The site on this target, an HTH arsR-type domain-containing protein from a Planctomycetota bacterium, posed a problem of mixed chemistry. Its helices, strands and short loops set acidic, basic and amide side chains among small hydrophobic patches, so an antibody Fv had to cover the nonpolar surface without stranding the polar groups beside it. All structures and outcomes here came from a structural model, and they are plausible predictions that no experiment has checked.

Target: MELDRLIHERVRLGIVSALAVNGSLTFTDLRSLLGTTDGNLSAHARRLEDAGYVLCRKTFEGRTPKTEYQLTDIGRQELNAYLNHMEAIIQATRD

Starting Fv: VH: QVHLVQSGAEVKKPGASVKVSCKASGYTFTDYAIHWVRQAPGQRLEWMGWILLRYGRTRYSQKFQDRVTITRDTSASTAYMELSSLRSEDTAVYYCALTSQVSPEPKILIWGQGTMVTVSS VL: DIVMTQSPDSLAVSLGERATINCKSSQNLIYYFDGKNALAWYQQKPGQPPKLLFYWASTRASGVPDRFSGSGSGTDFTLTISSLQAEDVAVYYCHQYYNTKSTFGGGTKVEIK

Numbering runs sequentially along each chain. Binder residues are labelled heavy-chain or light-chain, and unlabelled residues belong to the target. Each variant was made from, and compared with, the best design up to that point, called the reference; initially this was the starting Fv.

By the model's reckoning, the light-chain Y32R+N99D+T100D variant was a weaker binder than the reference. Light-chain Y32 had packed against L83 and hydrogen-bonded to N80 and E87, while light-chain N99 and T100 had met Q77, the threonine also touching I74. The variant had no reliable placement on the target. New charges on this partly nonpolar surface may have been costly, but no single edit could be blamed.

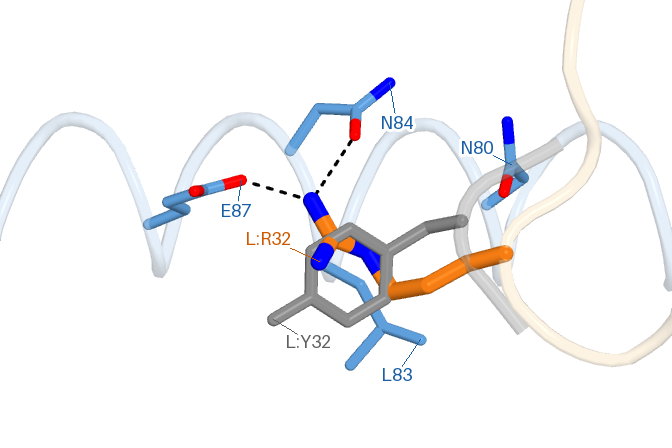
Light-chain Y32R near target N80, L83, N84 and E87, with the old side chain gray, the new one orange and target residues blue. Throughout, dashed lines are the polar contacts of just the one model drawn; the text goes by what most predictions agree on, which may be fewer bonds.

With light-chain Y31F, the predicted hold on the target was unchanged, and the reference stayed. Either ring rested against N80, suggesting that the tyrosine hydroxyl contributed little.

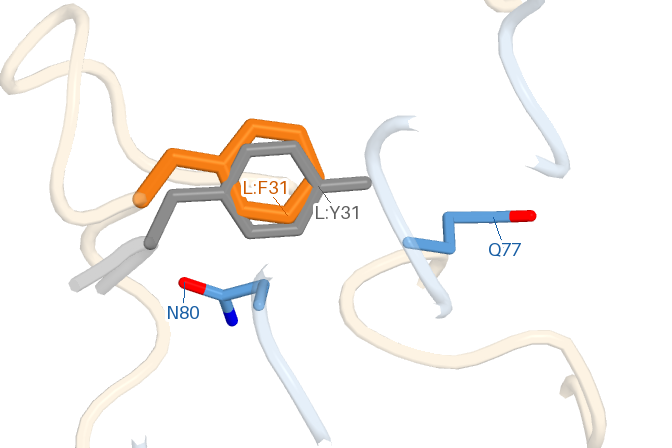
Light-chain Y31F beside target Q77 and N80.

Heavy-chain Y55R left predicted affinity about as it was and was not kept. In CDR-H2, the tyrosine had packed against E49 and hydrogen-bonded to it. Arginine instead lay against D50 and formed a salt bridge, apparently an even trade between neighbouring acids.

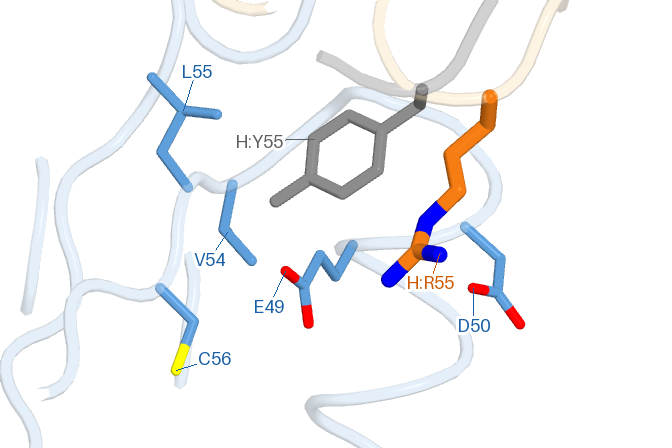
Heavy-chain Y55R with target E49, D50, V54, L55 and C56.

Here heavy-chain R54L+Y55H, together with light-chain Y31R, lowered predicted binding sharply. Heavy-chain R54 had only grazed E49 and L55, but the edits also replaced the tyrosines that met E49 and N80. The model could not settle on a bound arrangement, so the cause remained unresolved, and the variant was dropped.

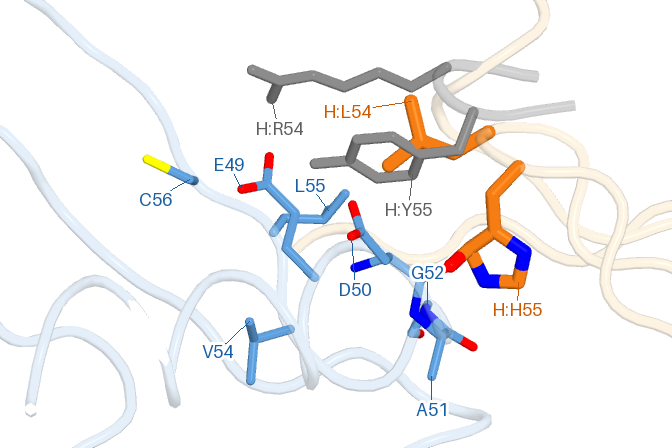
Heavy-chain Y55H and R54L near target E49, D50, L55 and C56.

Should heavy-chain L52S and light-chain Y97Q+N99L be made, the model indicated, recognition would continue essentially unaltered. The small serine gave up most of the leucine's packing on G52 and I74. Both light-chain positions lost their backbone hydrogen bonds to Q77, and light-chain Y98 lost its bond to N80. In exchange, light-chain L99 settled against A81 and N84, and heavy-chain R57 engaged Y53. Gains and losses seemed to cancel, and the reference stood.

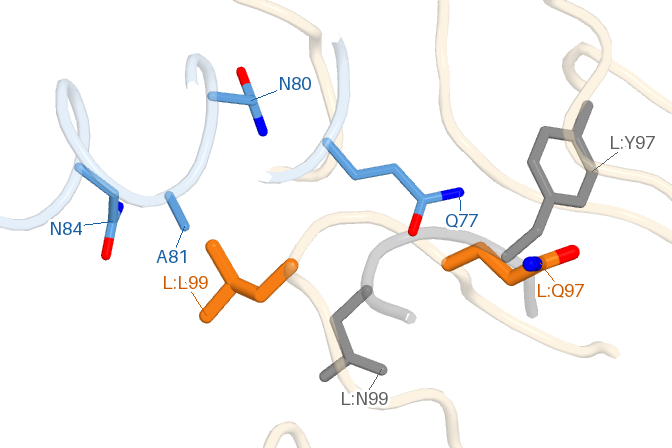
Light-chain N99L and Y97Q with target Q77, N80, A81 and N84.

For light-chain Y97A, the computed call was no difference, and the edit was left behind. This CDR-L3 residue bonded to Q77 through its backbone, which alanine did just as well. The ring therefore appeared dispensable.

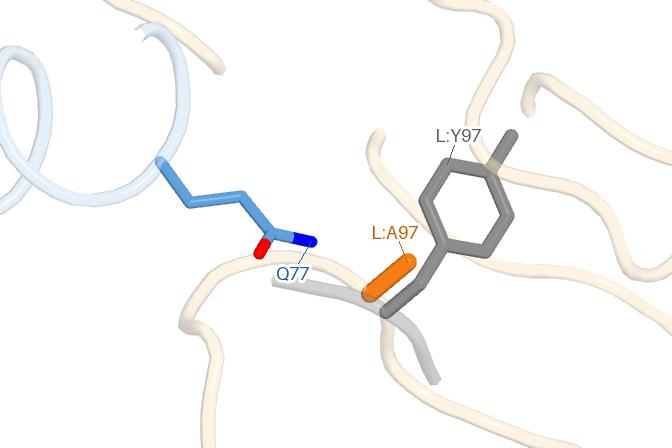
Light-chain Y97A next to target Q77.

By the model's reckoning, heavy-chain R54V+Y55F with light-chain F33S gave a weaker binder than the reference. Light-chain F33, in CDR-L1, had packed among A20, R76, N80 and L83, a surface that serine is too small to cover. Phenylalanine at heavy-chain 55 also lacked the hydroxyl that had bonded to E49. Either loss might have mattered, as might the valine, but no dependable complex emerged to tell them apart.

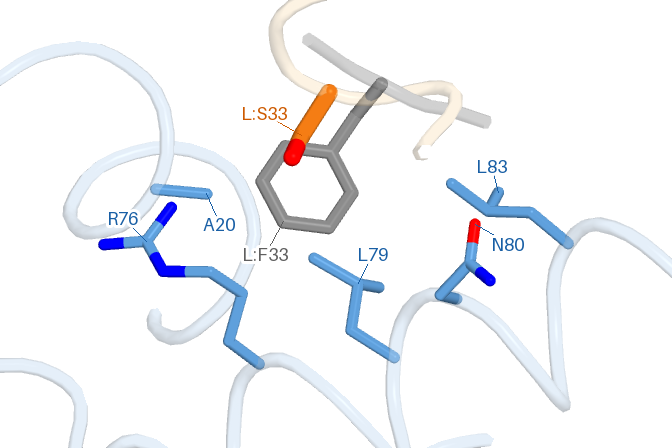
Light-chain F33S with target A20, R76, L79, N80 and L83.

With heavy-chain R54K, the predicted hold on the target tightened. Where arginine had merely brushed E49 and L55, lysine packed against L55 and hydrogen-bonded to the backbone of C56. The charge was the same, so the slimmer side chain probably fitted this strand better. The variant became the reference.

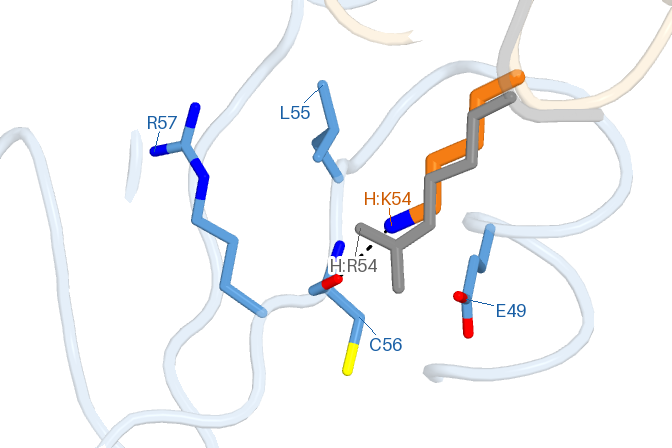
Heavy-chain R54K with target E49, L55, C56 and R57.

Heavy-chain Q101M with light-chain Y31F+Y97N improved predicted affinity, and these edits were carried forward. In CDR-H3, methionine kept the backbone-to-backbone hydrogen bond with D73 but lost glutamine's packing on T72 and its bond to the backbone of I74. The ring at light-chain 31 stayed on N80 and exchanged R76 for Q77. Light-chain N97 added a side-chain hydrogen bond to Q77 alongside the backbone one. That amide pairing was a plausible source of the gain, and light-chain Y31F had earlier been neutral alone, but the credit could not be divided.

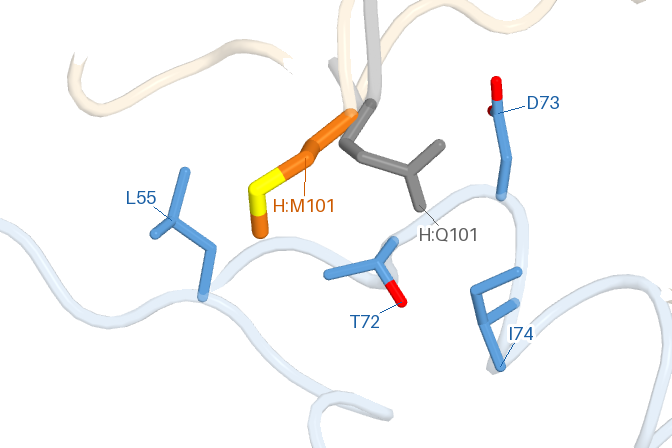
Heavy-chain Q101M with target L55, T72, D73 and I74.

Here heavy-chain Y55N lowered predicted binding and was discarded. In this reference, the tyrosine bonded to E49 and lay across E49, G52 and L55. Asparagine managed only a hydrogen bond to the backbone of D50, and the neighbouring heavy-chain L52 and K54 lost packing too. Since arginine had been tolerated, the position seemed to need a long side chain able to reach an acid, though not necessarily a ring.

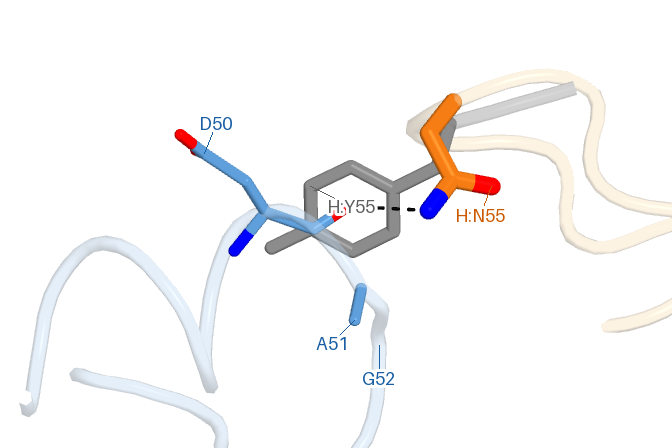
Heavy-chain Y55N near target D50, A51 and G52, with the old binder laid onto the new pose.

Should light-chain Y98D be made, recognition was expected to deteriorate greatly, so the tyrosine stayed. It had packed on N80 and hydrogen-bonded to both N80 and N84. Aspartate kept only a bond to N80, while light-chain F33 shifted off R76 and N80 toward V21, and light-chain Y32 stopped packing on E87. A short, charged side chain apparently could neither span these asparagines nor keep the nearby CDR-L1 in place.

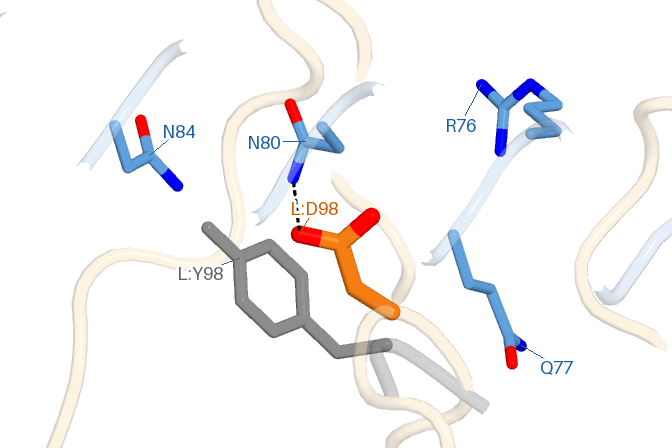
Light-chain Y98D with target R76, Q77, N80 and N84.

For heavy-chain D31N, the computed call was no difference, and the reference was retained. The CDR-H1 aspartate had formed a salt bridge with the target's R57, whereas asparagine made only glancing contact with that residue and L55. The bridge seemed to be worth little, perhaps because water competes well for such pairs.

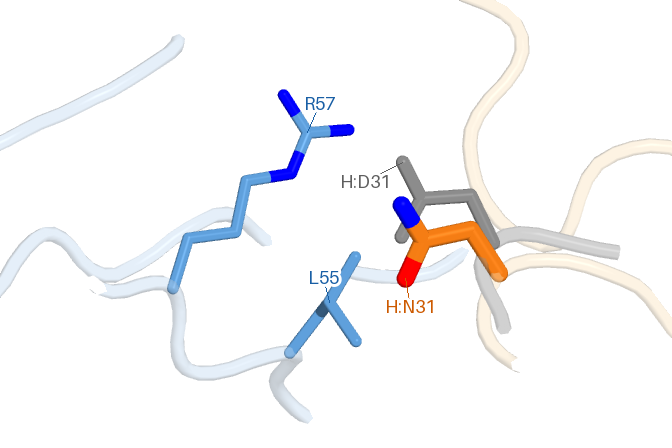
Heavy-chain D31N near target L55 and R57.

By the model's reckoning, heavy-chain S100E+K107G with light-chain A38Y made a stronger binder than the reference, and replaced it. Heavy-chain 100 hardly reached D73 as either residue. Heavy-chain K107, which had begun in a salt bridge with D73, no longer made lasting contact, and neither did the glycine. Light-chain Y38, however, packed against R76, which alanine had not reached, and light-chain F31 gained A20, R76 and L79. Heavy-chain K54 meanwhile lost its contacts with L55 and C56. Aromatic rings stack well on arginine, which might explain the gain, although a change in CDR-H3 shape could also have contributed.

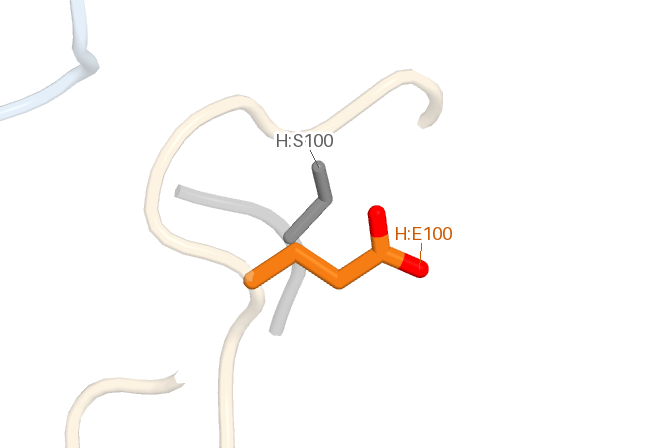
Heavy-chain S100E, with no target residue close enough to be drawn.

With light-chain A61E, the predicted hold tightened, and this variant became the reference. Neither alanine nor glutamate at this CDR-L2 position touched the target consistently. Elsewhere, heavy-chain W50 gained packing on D73 and Q77, heavy-chain L52 took over T72 from heavy-chain M101 and V102, and heavy-chain S103 lost a hydrogen bond to D73. The contacts did not explain how the edit produced its benefit.

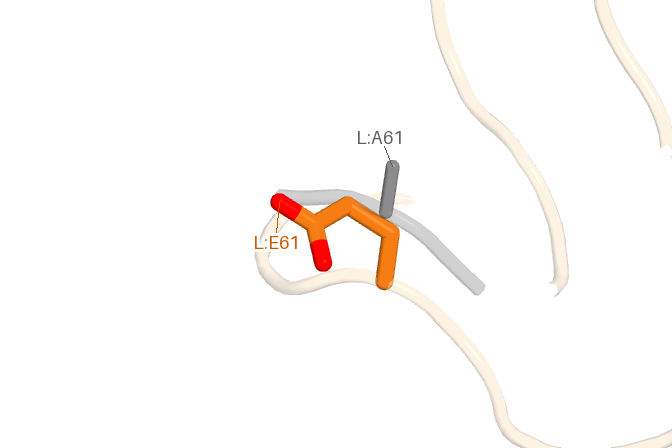
Light-chain A61E, with no target residue near enough to be shown.

Heavy-chain S103L+E105R with light-chain Y98Q weakened predicted affinity and was not adopted. Heavy-chain S103 had nestled against L71 and R76, its backbone bonding to L71 and D73; leucine only skimmed D73. Heavy-chain E105, though close to the like-charged D73, had formed a salt bridge with R76 and a hydrogen bond to Q77. Arginine, which R76 would tend to repel, made no lasting contact. Light-chain Q98 still met N80 but lost N84, as aspartate had. Each edit gave up contacts, so their shares of the loss were unknown.

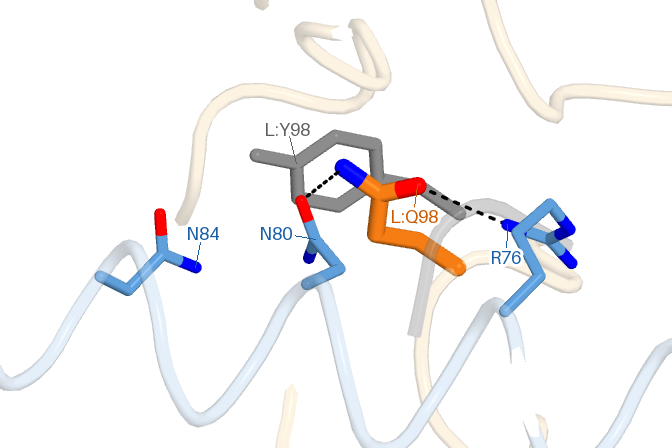
Light-chain Y98Q with target R76, N80 and N84.

The best design overall carried heavy-chain R54K+S100E+Q101M+K107G and light-chain Y31F+A38Y+A61E+Y97N. It was predicted to bind far better than the starting Fv, with a confidently modelled interface.

Final Fv: VH: QVHLVQSGAEVKKPGASVKVSCKASGYTFTDYAIHWVRQAPGQRLEWMGWILLKYGRTRYSQKFQDRVTITRDTSASTAYMELSSLRSEDTAVYYCALTEMVSPEPGILIWGQGTMVTVSS VL: DIVMTQSPDSLAVSLGERATINCKSSQNLIFYFDGKNYLAWYQQKPGQPPKLLFYWASTRESGVPDRFSGSGSGTDFTLTISSLQAEDVAVYYCHQNYNTKSTFGGGTKVEIK

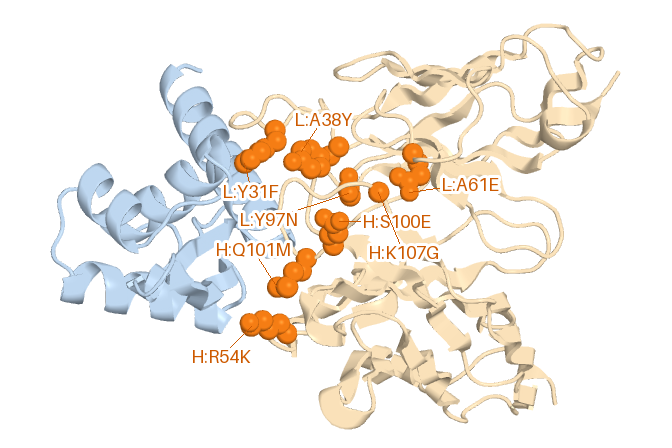
The whole final complex, with the target pale blue, the binder pale orange and side chains that differ from the start as orange spheres.

The predictions favored aromatic cover along the target helix running from D73 to N84. The clearest case was tyrosine at light-chain 98, spanning N80 and N84. Beside it, light-chain F31 and F33 covered A20 and L79, light-chain Y38 met R76, and heavy-chain W50 lay on I74 and Q77. Light-chain 97 worked mainly through its backbone and needed no ring. In CDR-H3, the favored arrangement had a small residue at heavy-chain 103, bonding by its backbone to L71 and D73, and an acid at heavy-chain 105 facing R76, although neither was tested alone. Toward E49 and L55, the model preferred lysine to arginine at heavy-chain 54, and a long hydrogen-bond donor, tyrosine or arginine, at heavy-chain 55. Glutamate at light-chain 61 helped for reasons unknown, while the salt bridge from heavy-chain D31 appeared optional.

The predictions argued most directly against short polar replacements for the tyrosines at light-chain 98 and heavy-chain 55. Less certainly, since these edits came in groups, they disfavored shrinking light-chain F33, adding charges at light-chain 31, 32, 99 and 100, enlarging heavy-chain S103, and setting a positive charge opposite R76.